Client: The target is a thioesterase domain-containing protein from Streptococcus: MLDKLDLQPITVLDDYQATMLNEKEVLLTTKVTEKSLNPYGMAHGGFLFTLADSVAGLTTVARGSYSVTLQSNIHYMKAAKLGDTLSVIGSCTHDGSRTKVVEVKIENQDKQLLASASFTMFVTGKVE

The starting minibinder is: SIRADKIRVARKHGISPAKLALYLFTLRGNRAARGMTQDEIVDHYVENYGMDRDFMRDLVRLYARILAQ

Where do they meet?

Consultant: The binder's second helix lies across the target's strand from Tyr16 to Met20 and its helix bearing Leu58 and Val61. The binder's following loop and third helix gather around target Asp14 to Gln17. All structures and outcomes here are computed, not measured.

Client: Is changing the binder's alanine 18 to leucine and leucine 22 to isoleucine favourable?

Consultant: Yes, it is predicted to be favourable, and this design becomes the current lead. Position 18 leaves target Met20 for Gly64 and Val127, while position 22 trades target Val26 and Leu58 for Ala18 and Ala62. The longer Leu18 may cover more nonpolar surface, though either mutation could be responsible.

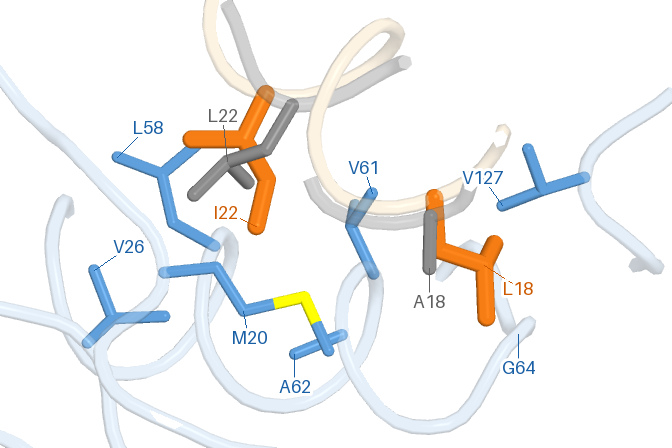
Alanine 18 to leucine and leucine 22 to isoleucine, old side chains gray and new orange, with target residues including Met20, Ala62 and Val127 in blue. Here and below, any dashes link polar atoms that lie close in one sampled model; the text goes by what most predictions agree on, which may be fewer bonds.

Client: With lysine 19 to serine and isoleucine 22 to phenylalanine, does it bind more tightly than the current lead?

Consultant: No, less tightly, by prediction. Ser19 loses lysine's hydrogen bond to the target's Met20 backbone. Phe22 adds target Val26 and Leu58, but binder Tyr23 loses its bond to target Thr19, so the bulky ring may displace its neighbours.

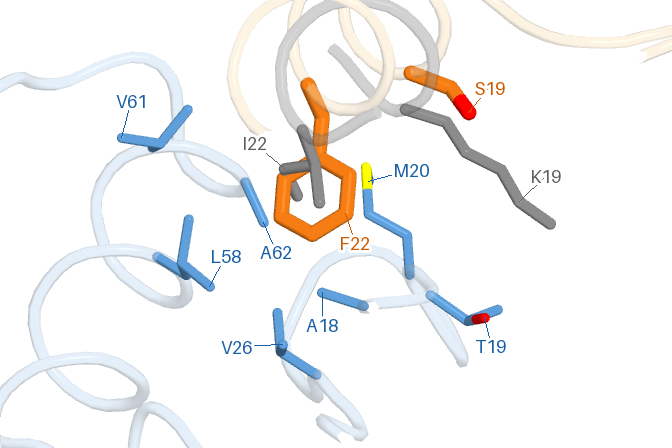
Lysine 19 to serine and isoleucine 22 to phenylalanine, near target Met20, Val26 and Leu58.

Client: Suppose we change isoleucine 22 to leucine and arginine 31 to threonine. Is that an upgrade?

Consultant: No, a predicted downgrade. Leu22 reaches target Val26 and Leu58 but gives up Met20, Val61 and Ala62, suggesting that branching matters here. Thr31 keeps the backbone bond to target Asp14 without arginine's packing against it.

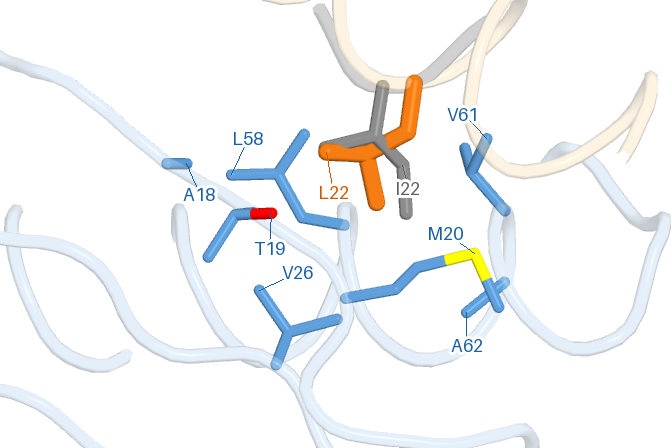
Isoleucine 22 to leucine, among target Met20, Val26, Leu58 and Val61.

Client: Could lysine 19 to isoleucine with alanine 32 to arginine boost binding?

Consultant: No, predicted binding falls sharply. Arg32 adds a salt bridge to target Asp14, while Ile19 still touches target Met20 but loses the hydrogen bond. New contacts between binder Arg31 and target Leu13 suggest a loop shift, which may outweigh the charge pairing.

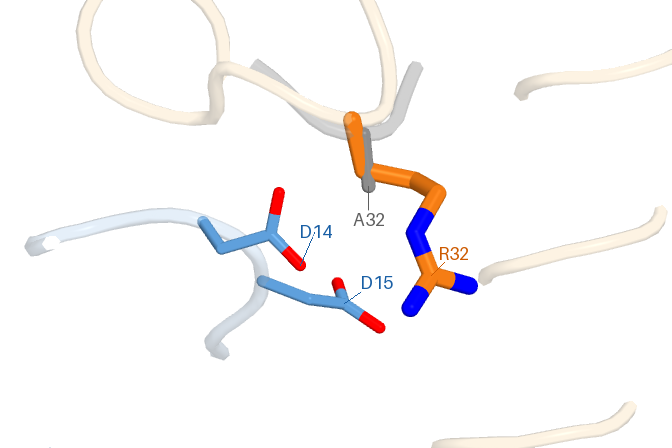
Alanine 32 to arginine, beside target Asp14 and Asp15.

Client: Is isoleucine 22 to glutamate with phenylalanine 25 to valine a favourable change?

Consultant: No, the prediction is strongly unfavourable, with no reliable placement of the binder. In the current lead, these positions cover target residues including Met20, Leu58, Val61 and Tyr66. Burying a charge while shrinking its neighbour probably undermines that hydrophobic patch.

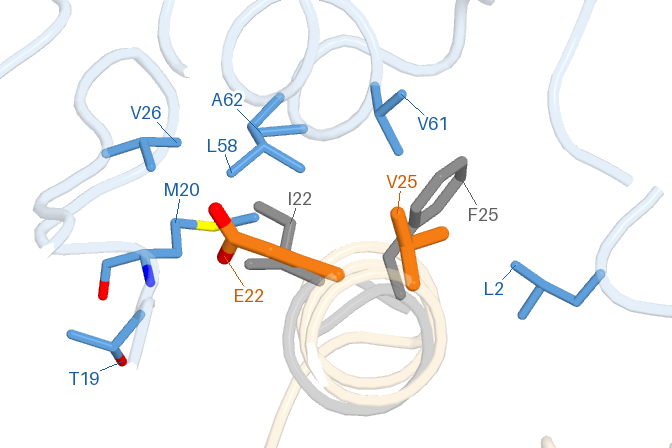
Isoleucine 22 to glutamate and phenylalanine 25 to valine, with target Met20, Leu58 and Val61.

Client: Does proline 17 to arginine with alanine 33 to isoleucine make binding tighter?

Consultant: Yes, modelled binding is tighter, making this the current lead. Pro17 has no lasting target contact, whereas Arg17 hydrogen bonds to the target's Val127 backbone. Position 33 stays off the interface, but binder Thr26 and Ala32 gain bonds to target Tyr16 and Asp14, respectively. Either mutation may contribute.

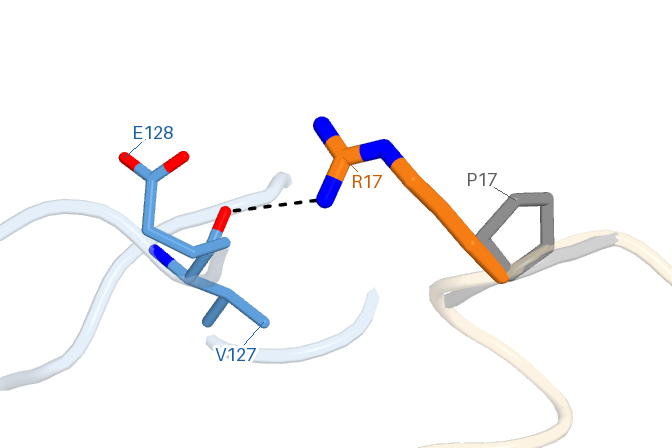
Proline 17 to arginine, near target Val127 and Glu128.

Client: Would leucine 18 to alanine with lysine 19 to glutamate be an upgrade?

Consultant: No, a computed downgrade. Binder Ala18 touches target Ala62 instead of Gly64 and Val127, and Glu19 cannot donate lysine's bond to target Met20. Binder Arg17 also loses its hold on target Val127, so this end of the helix seems less well anchored.

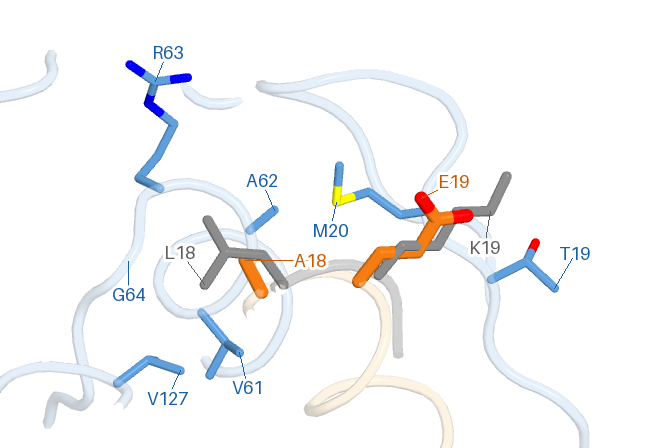
Leucine 18 to alanine and lysine 19 to glutamate, near target Met20, Ala62 and Val127.

Client: Could arginine 17 to glutamine with tyrosine 49 to lysine strengthen binding?

Consultant: No, it is expected to weaken binding greatly. Gln17 loses the bond to target Val127. Lys49 forms a salt bridge with target Asp15, but tyrosine's bond to the target's Tyr16 backbone disappears. A flexible charge may poorly replace a ring that both packs and positions a hydroxyl.

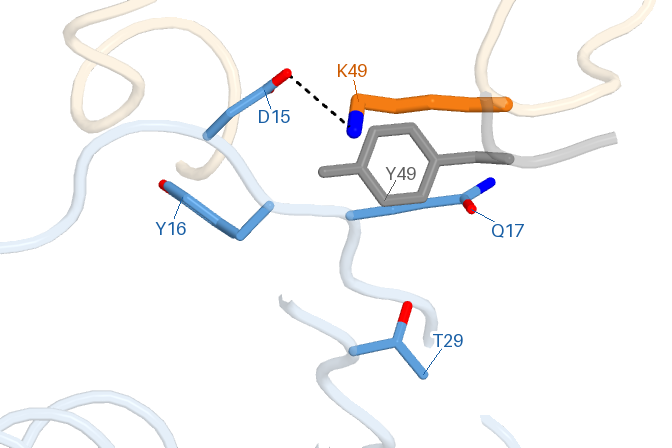
Tyrosine 49 to lysine, beside target Asp15, Tyr16 and Gln17.

Client: Is it favourable to combine lysine 19 to glutamate, tyrosine 23 to histidine and phenylalanine 25 to leucine?

Consultant: Yes, favourable in the prediction, and all three enter the current lead. His23 hydrogen bonds to target Gln17 instead of Thr19, and Leu25 rests against target Leu58 and Val61 instead of Tyr66. These smaller side chains may fit better. Glu19 loses the backbone bond to target Met20, so that bond appears dispensable.

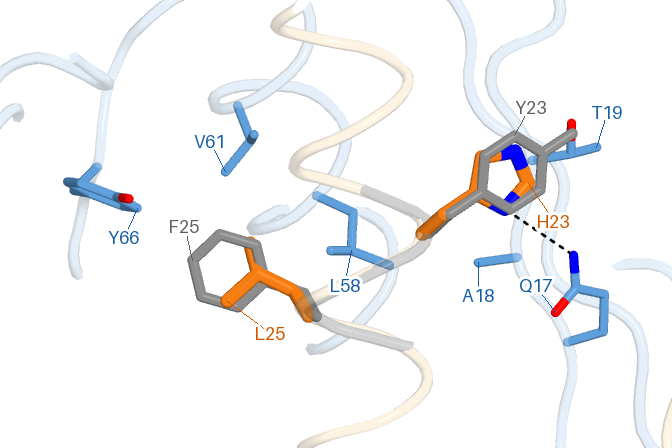
Tyrosine 23 to histidine and phenylalanine 25 to leucine, with target Gln17, Thr19, Leu58 and Val61.

Client: Does the design with leucine 25 to phenylalanine and asparagine 30 to lysine bind more tightly?

Consultant: No, far less tightly, as modelled. Phe25 keeps target Leu58 but loses Val61. Asn30 hydrogen bonds to target Asp15 and the Tyr16 backbone, whereas Lys30 merely leans on Tyr16. Nearby bonds vanish too, suggesting a disturbed polar network.

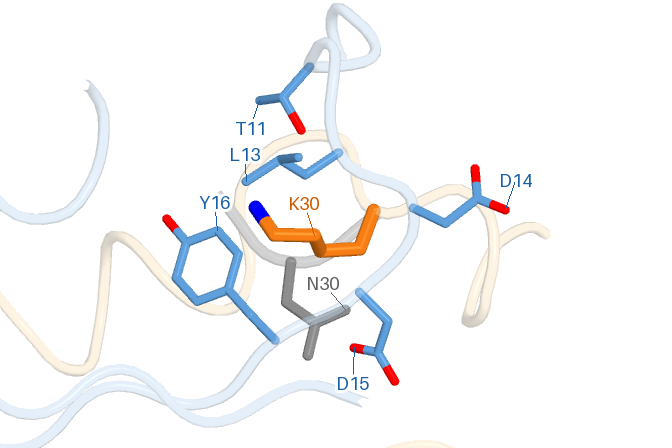
Asparagine 30 to lysine, near target Asp14, Asp15 and Tyr16.

Client: Suppose we take arginine 57 to glutamate and alanine 68 to serine. An upgrade?

Consultant: No, the prediction is more of a wash, and the current lead stays. Both sit in the binder's fourth helix, with no consistent target contact before or after.

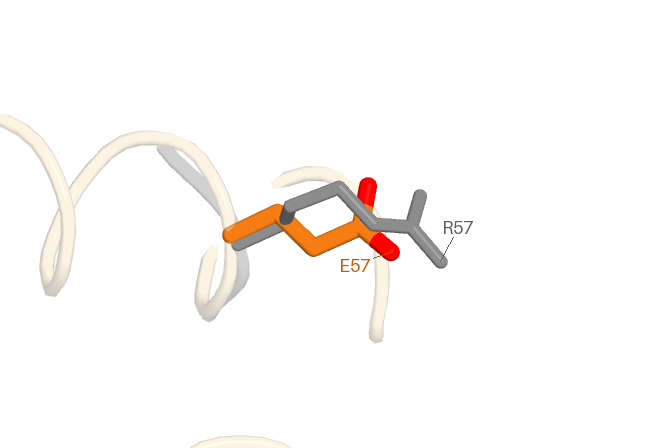
Arginine 57 to glutamate, with no target residue close enough to draw.

Client: Could asparagine 30 to arginine with methionine 51 to glutamine improve affinity?

Consultant: No, predicted affinity drops steeply, and no dependable bound arrangement emerges. Arginine may be too long for asparagine's place beside target Asp15 and Tyr16, while glutamine makes the residue resting on target Gln17 more polar.

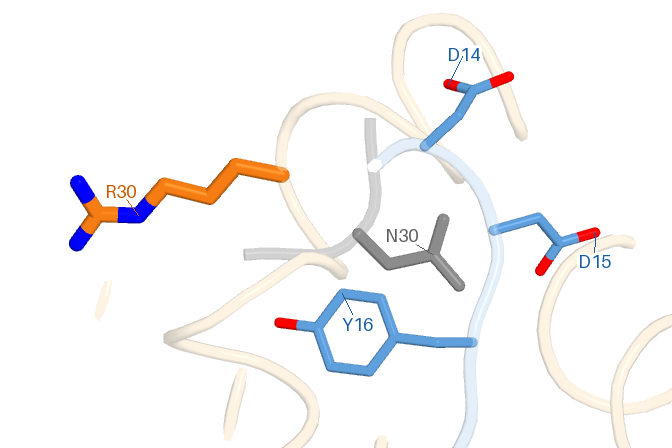
Asparagine 30 to arginine, laid onto the current lead's pose beside target Asp14, Asp15 and Tyr16.

Client: Are glycine 29 to arginine, asparagine 30 to lysine and arginine 31 to lysine favourable together?

Consultant: No, they are computed to be highly unfavourable. Position 29 grazes target Thr11 instead of Tyr16, Lys30 forms a salt bridge with target Asp15, and Lys31 loses packing against target Asp14. Binder Thr26 and Tyr45 lose their bonds to target Tyr16, so geometry seems to matter more than charge.

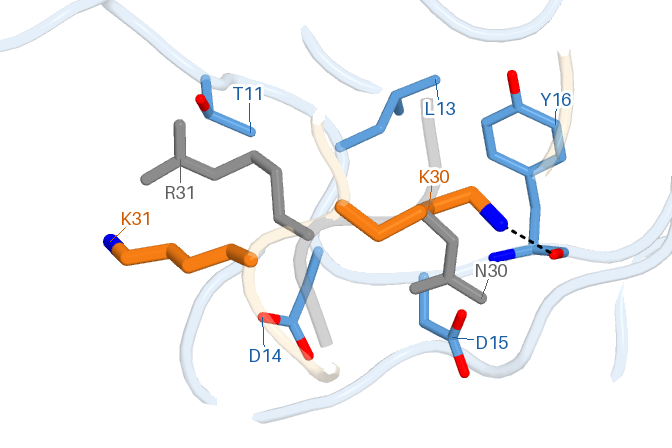
Asparagine 30 to lysine and arginine 31 to lysine, near target Asp14, Asp15 and Tyr16.

Client: Does threonine 26 to tyrosine with methionine 51 to tyrosine tighten binding?

Consultant: No, predicted binding is looser. Tyr51 adds a hydrogen bond to target Gln17. Tyr26 still covers target Tyr16 to Ala18 but loses the backbone hydrogen bond with Tyr16, perhaps because a ring is too large so close to the strand.

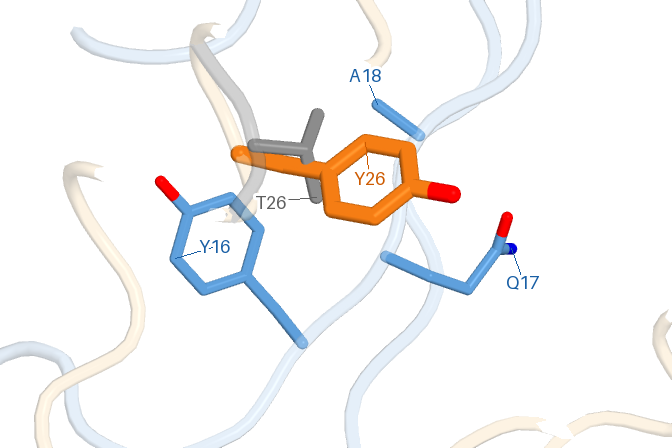
Threonine 26 to tyrosine, against target Tyr16, Gln17 and Ala18.

Client: Would histidine 23 to valine with methionine 51 to histidine be an upgrade?

Consultant: No, a modelled downgrade. Val23 only brushes target Ala18, giving up the bond to Gln17 and packing against Thr19. His51 bonds to target Gln17 in place of methionine's packing, apparently without making up the difference.

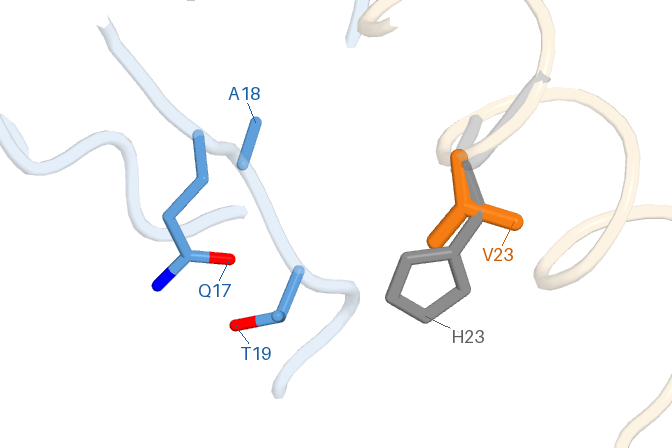
Histidine 23 to valine, beside target Gln17, Ala18 and Thr19.

Client: Could leucine 18 to phenylalanine with asparagine 30 to threonine boost binding?

Consultant: No, binding is expected to stay level, so the current lead stands. Phe18 keeps target Gly64 and Val127 and adds Ala62, while Thr30 loses the bonds to target Asp15 and Tyr16. The effects may cancel, or a compact residue at 30 may simply be tolerated.

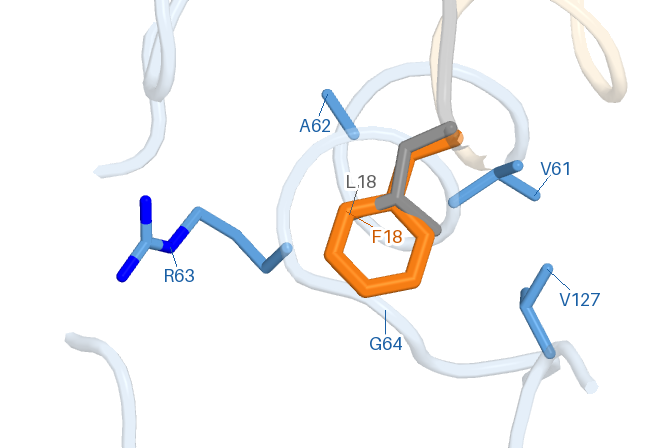
Leucine 18 to phenylalanine, near target Ala62, Gly64 and Val127.

Client: Is glutamate 19 to arginine with glycine 29 to glutamine favourable?

Consultant: No, it is predicted to be very unfavourable. Arg19 adds a hydrogen bond to the target's Met20 backbone, and Gln29 bonds to target Tyr16, which glycine hardly reaches. The contacts don't explain the loss, though glycine may help the binder's helix turn into its loop.

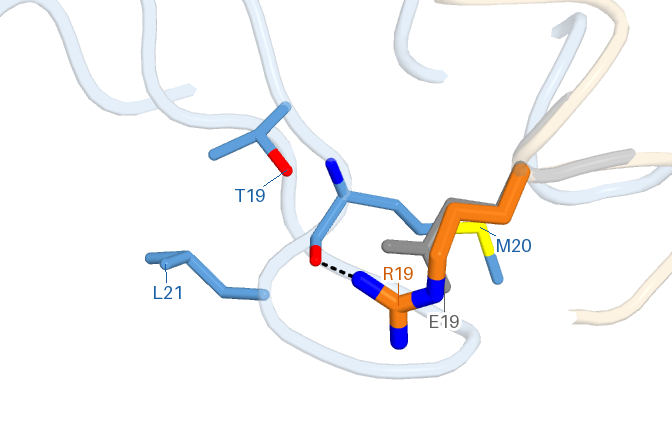
Glutamate 19 to arginine, beside target Thr19, Met20 and Leu21.

Client: With leucine 18 to methionine and asparagine 30 to methionine, is binding tighter?

Consultant: No, computed binding is much weaker. Met18 moves from target Gly64 and Val127 to Val61 and Ala62. Met30 touches target Asp15 and Tyr16 but lacks the amide that hydrogen bonds to them.

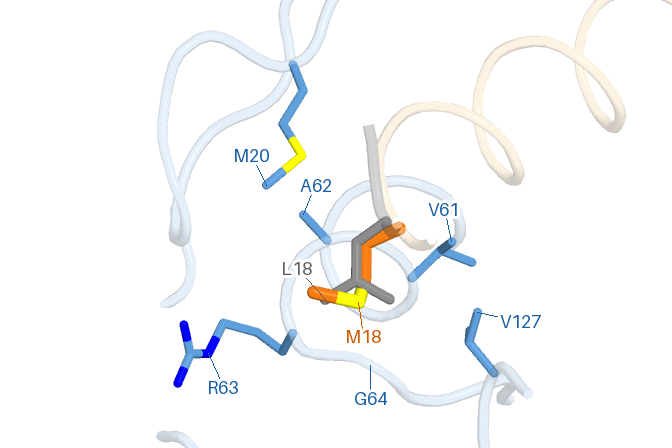
Leucine 18 to methionine, near target Val61, Ala62, Gly64 and Val127.

Client: Which design is best overall?

Consultant: The one carrying Arg17, Leu18, Glu19, Ile22, His23, Leu25 and Ile33. It has a confidently modelled interface and is predicted to bind far better than the start: SIRADKIRVARKHGISRLELAIHLLTLRGNRAIRGMTQDEIVDHYVENYGMDRDFMRDLVRLYARILAQ

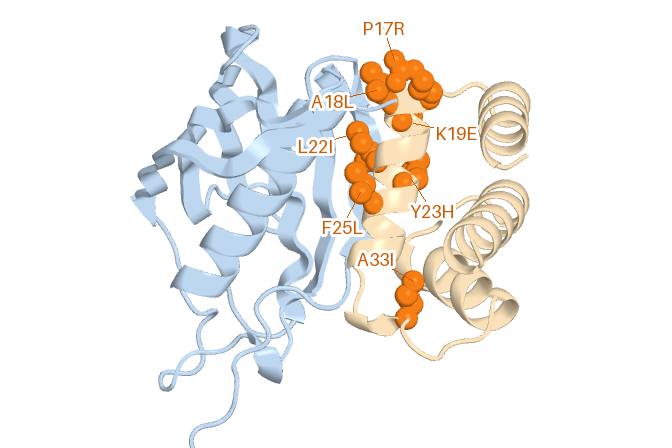
The whole final complex, target pale blue and binder pale orange, with side chains that differ from the start as orange spheres.

Client: What does this target want from a binder?

Consultant: The predictions favour branched hydrophobic residues, binder Ile22 and Leu25, over the target's Met20, Leu58, Val61 and Ala62 patch. Beside them, they favour a large nonpolar residue at 18 and a long hydrogen bond donor, Arg17, reaching target Val127.

Along target Asp14 to Gln17, they favour well-placed hydrogen bonds from binder His23, compact Thr26 and Asn30, the backbone at 31 and 32, and His44, Tyr45 and Tyr49, with Met51 packing alongside.

Because mutations come in groups, individual preferences remain inferences. Still, the predictions argue against charge or an aromatic ring at 22, bulk at 26, replacing Gly29, and long side chains at 30. They also discourage chasing the target's aspartates with positive charge: every design gaining such a salt bridge is predicted to bind far worse.